# Shaping a minibinder against a DUF4402 protein

The starting design is a 92-residue minibinder that lays two strands against a DUF4402 domain-containing protein from Bacteriovoracales. All structures and binding outcomes here are computed, not measured.

Target sequence: MKVLILLLISISSYSKPIKVTQVQDLEFGILVQGDSSKIIPPNSNNPNSAVFDVTGDKNTSYSILLPTQMSISLNGSGSNPIIINNFKSVPAAGANGLLDKKGRQTIGIGATLTSINVTQPPGNYFGTFTVDVIY

Starting design: DKEYYTDENGNFVRYEKEPTFFILSRSDIKKLKKLLKQYEDGELTDEEFKKKMRKVLERILKPLEDAVSKGYDSKSILEYRAQVREALKLLQ

Modelled complex:
């Protein structure tokens, strides 16, 4: 009985935790009231895309989960929100992540900033989005 | 420094540095363009142009300086702030 219990405990195992390091910020830059929507492509060699380095178990697949949209506001206040949507990644969102033989992959993330109303208050806009990566 | 955490199911929640952008007033941009055209057309003296242009640029600069002082110093914000500061030096 004790030997079987010890064997059951000893066969529980852990995969290497998946780890994400930010390499580059998502930037829409300097805009003007009334500007049309702006698209940032997801490729990791784009200086405006978000870029993340993923590490974990070699040759292991993982999933990339992106938000549907986010709201960004003046001084983060929640007032006069502007929508960022159409989040896209390379590799594509979903079960498309694959760590290489060194247990690494780079993700590029882009999105669309929706058009800016002519009455949108000027100033600094910021907000937070999340990216989930899971085995 | 970025904060990383994993929930009990192995989901990894990642915060990047807050995506930021800066919105300029359309009326300020229209005023800048109007002043430039009036000056090019000879409708303003050098002194009138400098005074009016400084006023608009100072209005634009103030919230940029405020953002930087609060740590919202993206590459785009810093570059644009530098351009506005340089323009103000040229108008002295």
């Amino acid at each position: 009985m004790k030997v079987l219990i010890l064997l059951l405990i000893s066969i529980s195992s852990y995969s290497k935790p998946i780890k994400v390091t930010q390499v580059q910020d998502l930037e829409f830059g300097i805009l003007v009231q009334g500007d049309s929507s702006k698209i940032i492509p997801p490729n990791s060699n784009n200086p405006n895309s978000a870029v993340f380095d993923v590490t974990g178990d070699k040759n292991t697949s993982y999933s990339i989960l992106l938000p549907t949209q986010m709201s960004i506001s003046l001084n983060g206040s929640g007032s006069n929100p502007i929508i960022i949507n159409n989040f896209k990644s390379v590799p594509a969102a979903g079960a498309n992540g694959l760590l290489d033989k060194k247990g690494r992959q780079t993700i590029g993330i882009g999105a669309t900033l929706t058009s800016i109303n002519v009455t949108q208050p000027p100033g600094n806009y910021f907000g937070t989005f999340t990216v989930d990566v899971i085995y | 420094d970025k904060e990383y955490y994993t929930d009990e199911n192995g989901n990894f929640v990642r915060y990047e540095k807050e995506p930021t952008f800066f919105i300029l007033s359309r009326s300020d941009i229209k005023k800048l363009k109007k002043l430039l055209k009036q000056y090019e057309d000879g409708e303003l003296t050098d002194e009138e142009f400098k005074k009016k242009m400084r006023k608009v640029l100072e209005r634009i600069l103030k919230p940029l300086e405020d953002a930087v002082s609060k740590g919202y110093d993206s590459k785009s914000i810093l570059e644009y702030r530098a351009q506005v500061r340089e323009a103000l030096k040229l108008l002295q």

The binder's third strand, Thr20 to Leu24, forms backbone hydrogen bonds with target Gly29, Leu31 and Gln33 on one side and Gly123 and Tyr125 on the other. Binder Pro19 and Phe21 sit among hydrophobic target side chains, while the second strand and the helices add contacts around them.

Each variant is made from, and compared with, the template: the best design so far.

## 1. Arg14 to Trp and Ser76 to Asn

Predicted binding by the variant with Arg14 to Trp and Ser76 to Asn trails that of the template. In the template, Arg14 only grazes target Thr130 and Val131, while Ser76 hydrogen-bonds to target Glu27 and lies against Gly29 and Ile30. Asparagine may crowd that spot, but the variant cannot be placed reliably, and neither replacement is tested alone.

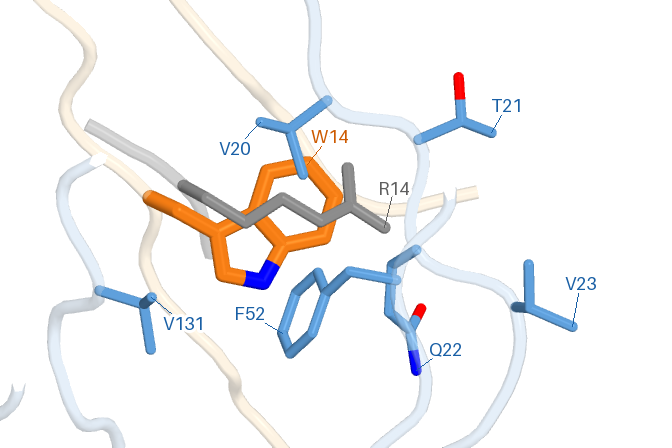
Arg14 to Trp near target Val20, Gln22 and Phe52, with the old side chain gray, the new one orange and target residues blue. Only one of the repeated predictions is pictured each time, with dashes for its possible hydrogen bonds; the text follows the consensus of the predictions, so the two can differ.

## 2. Arg26 to His

This binder carries Arg26 to His and is predicted to underperform the template. Arg26, in the first helix, rests on target Val32 and hydrogen-bonds through its backbone to target Gln33. A shorter, stiffer histidine may cover that surface less well, although its contacts are uncertain.

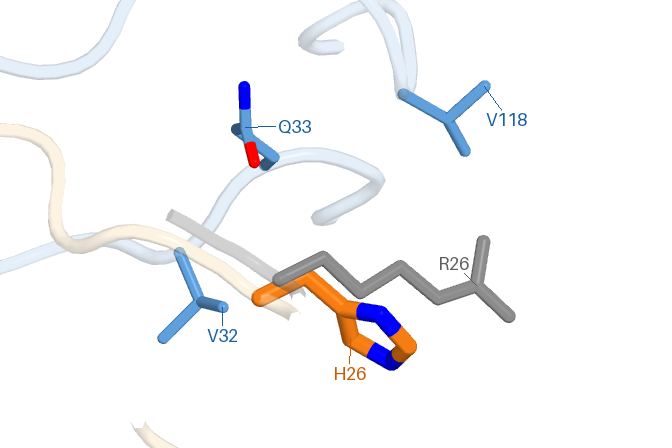
Arg26 to His beside target Val32, Gln33 and Val118.

## 3. Tyr15 to Asn

Once Tyr15 to Asn is in the sequence, predicted affinity is lower. Tyr15, on the second strand, merely brushes target Gln22, Phe129 and Thr130, and the variant has no dependable model, so contacts do not explain the loss. Asparagine's weaker tendency to form strands may contribute.

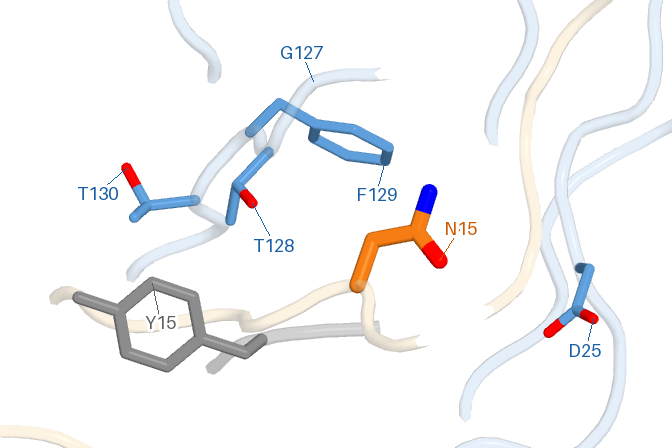
Tyr15 to Asn, overlaid on the template's pose, near target Phe129 and Thr130.

## 4. Glu16 to Ser and Leu24 to Phe

Computed binding with Glu16 to Ser and Leu24 to Phe falls far behind the template's. Glu16 hardly reaches target Phe129, whereas Leu24 sits against target Ile30 and Val32 and pairs with the neighboring backbone. A bulky ring could disturb that pairing, but the variant's position is unresolved and either replacement could be responsible.

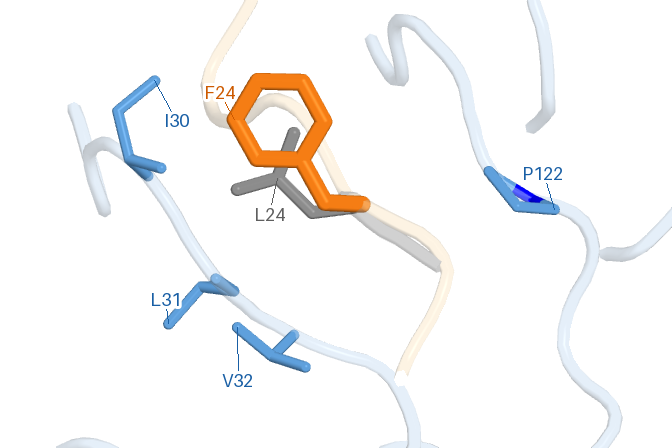
Leu24 to Phe beside target Ile30, Leu31 and Val32.

## 5. Phe12 to Trp and Tyr15 to Ser

Carrying Phe12 to Trp and Tyr15 to Ser, the binder is expected to underperform the template. Phe12 contacts target Val20 and Val133, while Tyr15 makes only glancing contact. No reliable complex emerges; the larger ring may fit poorly, or serine may loosen the second strand.

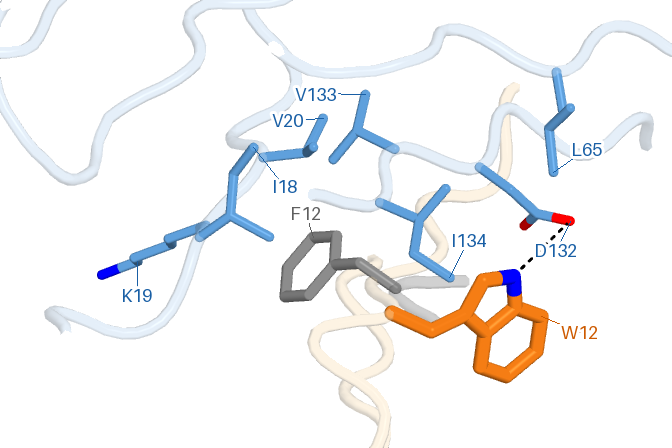
Phe12 to Trp near target Val20, Val133 and Ile134.

## 6. Ser74 to Gln

With Ser74 to Gln in place, predicted affinity is about unchanged. The loop serine scarcely meets target Glu27, and the longer glutamine settles against it. The added contact appears to offer little, and the template keeps serine.

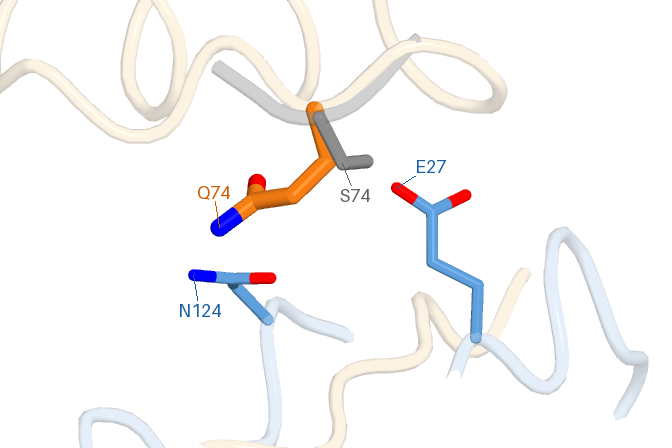
Ser74 to Gln with target Glu27 and Asn124.

## 7. Phe22 to Tyr and Ser76 to Arg

Modelled binding with Phe22 to Tyr and Ser76 to Arg trails the template's by a wide margin. Phe22 pairs with the backbone of target Gly29 and Leu31 and touches Ile30, Gly123 and Asn124. Binder Ser76 also lies against target Gly29 and Ile30. Enlarging both residues may overfill this shared patch, though there is no trustworthy structure to confirm it.

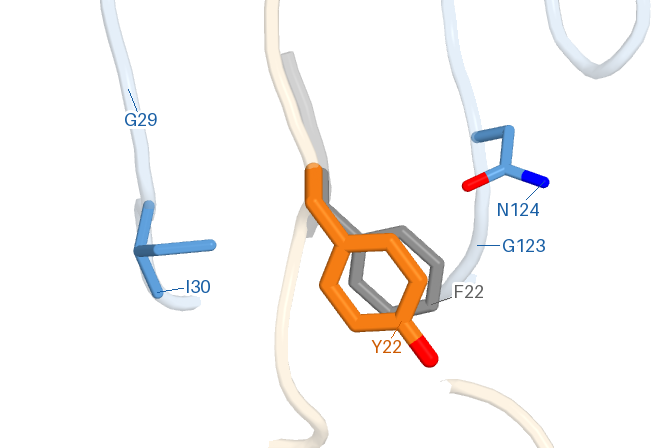
Phe22 to Tyr among target Gly29, Ile30, Gly123 and Asn124.

## 8. Thr20 to Asn

Here the binder carries Thr20 to Asn and is predicted to outperform the template by far. At the start of the third strand, asparagine keeps threonine's contact with target Phe126 and adds a hydrogen bond to target Asn124. Other contacts shift: binder Tyr15 gains target Val20, and binder Phe21 trades target Ile82 for Ile84. The longer amide may help the strands settle into place. This variant becomes the template.

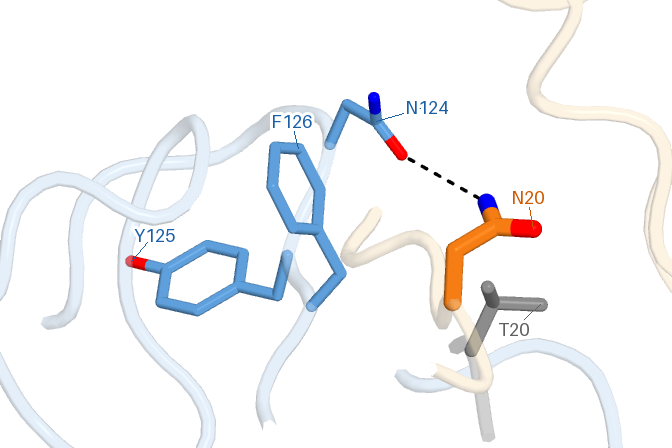
Thr20 to Asn beside target Asn124, Tyr125 and Phe126.

## 9. Phe21 to Leu and Phe22 to Asn

Once Phe21 to Leu and Phe22 to Asn are introduced, computed affinity is far lower. Phe21 nestles among target Phe28, Ile72 and Ile84, and Phe22 covers target Gly123 and Asn124. Removing both rings probably strips packing from the center of the interface, although the new contacts cannot be assigned.

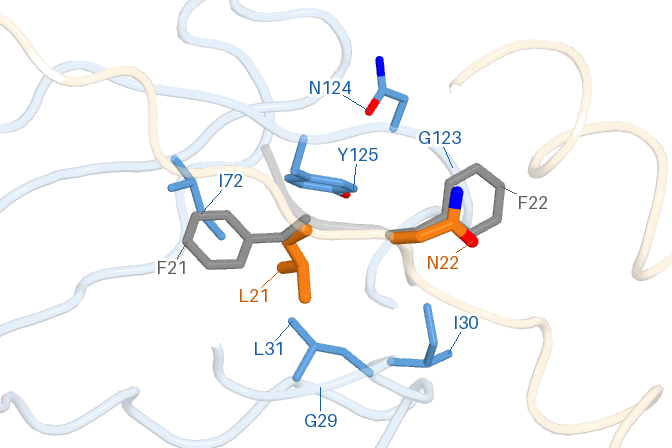
Phe21 to Leu and Phe22 to Asn, overlaid on the template's pose, near target Ile30, Ile72 and Tyr125.

## 10. Tyr15 to Phe and Lys75 to Arg

Predicted binding with Tyr15 to Phe and Lys75 to Arg surpasses that of the template. Phe15 keeps tyrosine's contacts with target Val20, Gln22 and Phe52 and adds packing against Val131. Arg75 keeps lysine's contacts with target Glu27 and Pro47 and adds a hydrogen bond to Asn48. Dropping a hydroxyl may suit the largely nonpolar patch, and arginine offers more hydrogen-bond donors, so either could help. Both enter the template.

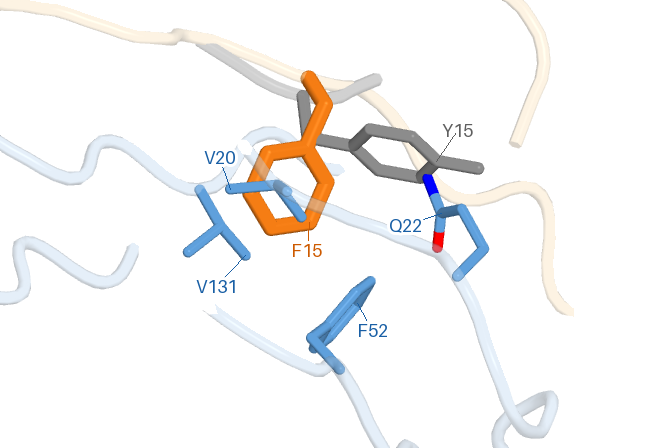
Tyr15 to Phe among target Val20, Gln22, Phe52 and Val131.

## 11. Phe12 to Tyr and Ala67 to Met

This binder, with Phe12 to Tyr and Ala67 to Met, underperforms the template in predicted binding. Phe12 now lies against target Asp132 and Ile134; tyrosine keeps both contacts and hydrogen-bonds to the aspartate. Met67, like alanine, touches target Asn124, but binder Asn20 loses its hydrogen bonds to target Asn124 and Tyr125. Crowding by methionine is one possible cause.

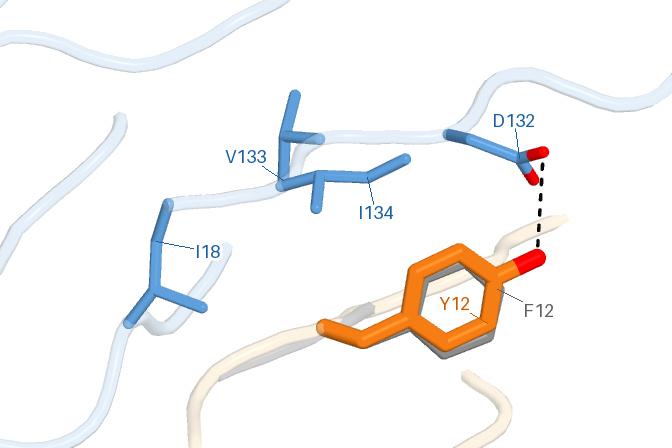
Phe12 to Tyr beside target Asp132 and Ile134.

## 12. Arg14 to Tyr and Arg26 to Ser

With Arg14 to Tyr and Arg26 to Ser in the sequence, expected affinity is much lower. Arg14 forms a salt bridge with target Asp132, whereas the neutral tyrosine contacts target Gln22 and Phe52 instead. Ser26 retains the backbone bond to target Gln33 and adds another hydrogen bond there. The lost charge pair and disturbed second-strand contacts are plausible causes, though serine may share the blame.

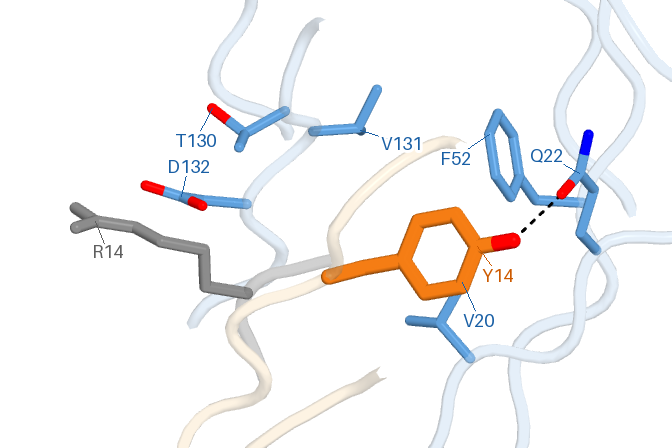
Arg14 to Tyr with target Gln22, Phe52 and Asp132.

## 13. Phe12 to Thr

Computed binding by the Phe12 to Thr variant falls short of the template's. Threonine still touches target Ile134 but no longer reaches Asp132, and binder Phe15 loses contact with target Gln22. The small side chain probably covers too little of the target strand.

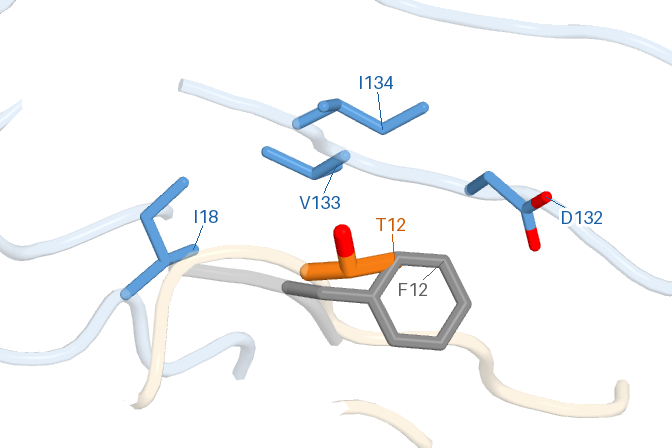
Phe12 to Thr beside target Asp132 and Ile134.

## 14. Asn11 to Gly and Leu24 to Phe

Carrying Asn11 to Gly and Leu24 to Phe, the binder is predicted to fall far below the template. Asn11 pairs with the backbone of target Tyr135, while glycine pairs with target Val133, suggesting a slipped strand. Phe24 keeps leucine's backbone bonds but loses contact with target Val32. Variant 4 shares this replacement and also suffers a large loss, which casts suspicion on it without isolating it.

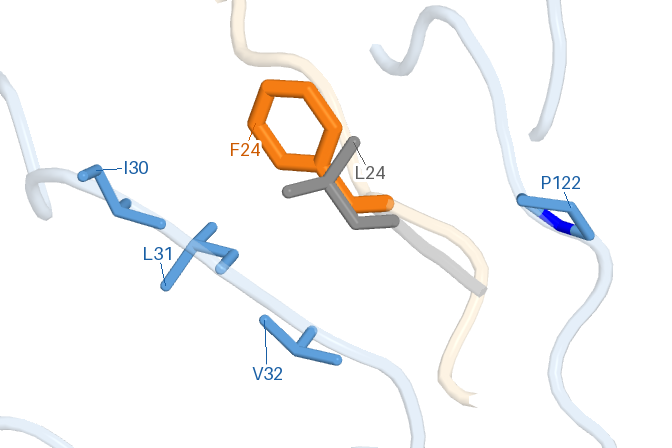
Leu24 to Phe near target Ile30, Val32 and Pro122.

## 15. Ile23 to Leu and Ala67 to Thr

Once Ile23 to Leu and Ala67 to Thr are present, predicted affinity is higher. Leu23 keeps isoleucine's contacts, including target Leu31, Ile116 and Tyr125, and also reaches Gln120, so its different branching may fit this pocket better. Thr67, like alanine, rests on target Asn124. Elsewhere, binder Lys17 gains target Ala50 and Val51 but gives up a salt bridge to Asp25, and binder Asn20 loses its bond to target Asn124. Neither replacement can be credited alone, and both join the template.

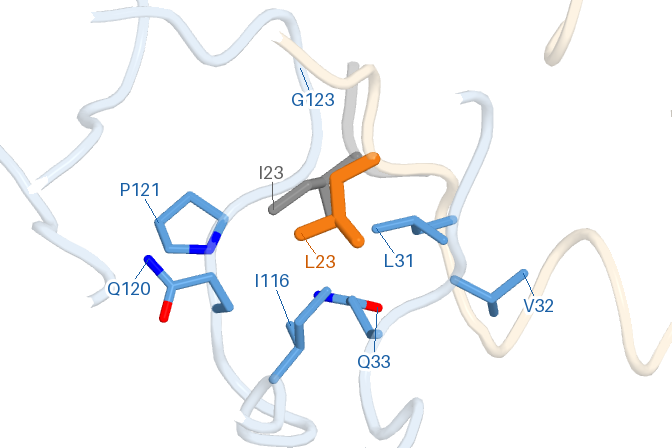
Ile23 to Leu among target Leu31, Ile116 and Gln120.

## 16. Lys17 to Met and Asn20 to Thr

Modelled binding with Lys17 to Met and Asn20 to Thr resembles that of the template. Methionine loses lysine's hydrogen bonds to target Gln22, Gln24 and Val51, but keeps the backbone pairing with Phe129 and gains contact with Val131. Nonpolar packing may offset the lost bonds. Thr20, like asparagine, pairs with target Leu26 and Phe28 and touches Phe126. The template stays as it is.

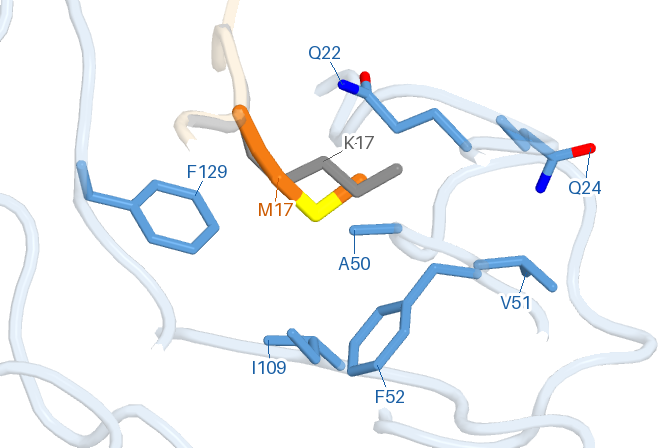
Lys17 to Met near target Gln22, Ala50 and Phe129.

## 17. Asn20 to Thr and Tyr72 to Glu

This binder carries Asn20 to Thr and Tyr72 to Glu and roughly matches the template in predicted binding. Thr20 preserves the backbone pairing. Glu72 keeps tyrosine's contact with target Phe126 and adds a backbone hydrogen bond to target Asn124, suggesting that this loop position does not require a ring. Neither replacement is kept.

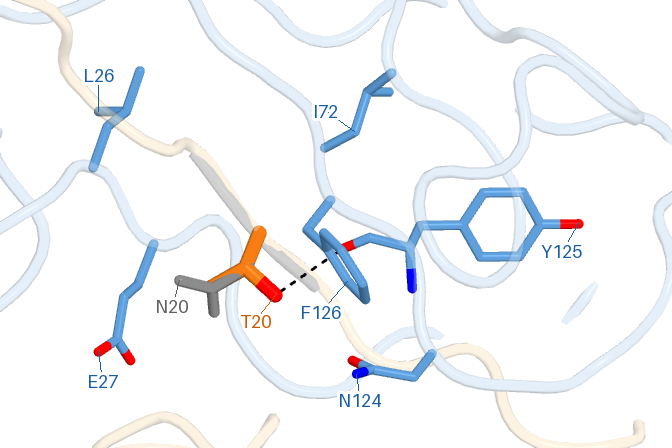
Asn20 to Thr near target Leu26, Asn124 and Phe126.

## 18. Glu16 to Ser and Asn20 to Thr

With Glu16 to Ser and Asn20 to Thr in place, computed affinity is about unchanged. Ser16 keeps the hydrogen bond to target Gln22, which uses the binder's backbone. Thr20 retains its strand pairing, exchanges contact with target Phe126 for Glu27, and bonds to the backbone of target Tyr125. Threonine is again tolerated alongside another replacement, so asparagine's early advantage seems to depend on the surrounding sequence. The template is retained.

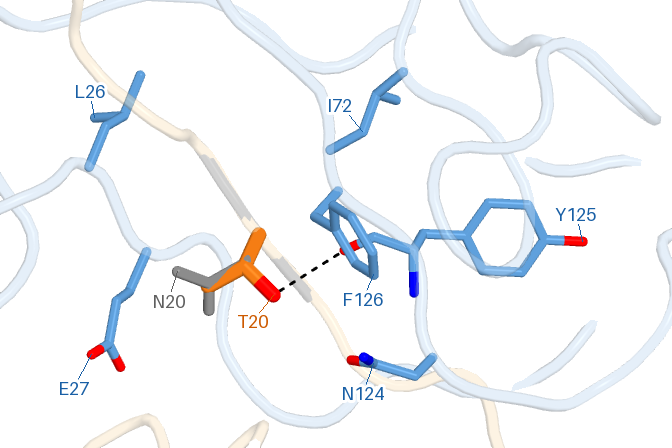
Asn20 to Thr near target Glu27, Tyr125 and Phe126.

## The resulting design

The best design is variant 15, which is predicted to bind far better than the start and has a confidently modelled interface. It carries Tyr15 to Phe, Thr20 to Asn, Ile23 to Leu, Ala67 to Thr and Lys75 to Arg.

Final sequence: DKEYYTDENGNFVRFEKEPNFFLLSRSDIKKLKKLLKQYEDGELTDEEFKKKMRKVLERILKPLEDTVSKGYDSRSILEYRAQVREALKLLQ

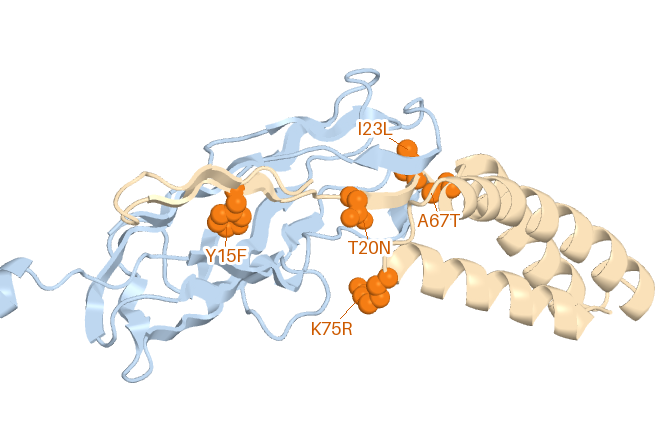
The whole final complex, with the target pale blue, the binder pale orange and side chains that differ from the start as orange spheres.

## What this target wants

The predictions favor a binder that pairs backbone to backbone with the target along its second and third strands and fills the adjoining hydrophobic surfaces. Binder Pro19, Phe21, Phe22, Leu23 and Leu24 form the center, with rings at 21 and 22 and aliphatic side chains at 23 and 24. Asparagine is the best-supported choice at binder position 20, though threonine appears comparable in the later template.

On the binder's second strand, the models favor phenylalanine at 12 and 15, arginine at 14 opposite target Asp132, and a long side chain at 17. From the third helix, Arg75 and a small Ser76 supply polar contacts around target Glu27. Binder positions 16, 72 and 74 appear more permissive.

The predictions argue against threonine at binder position 12, small polar residues at 15 and histidine at 26. On the less certain evidence of paired replacements, they also disfavor glycine at 11, aromatic residues at 14 or 24, larger side chains at 76, and removal of the central rings at 21 and 22.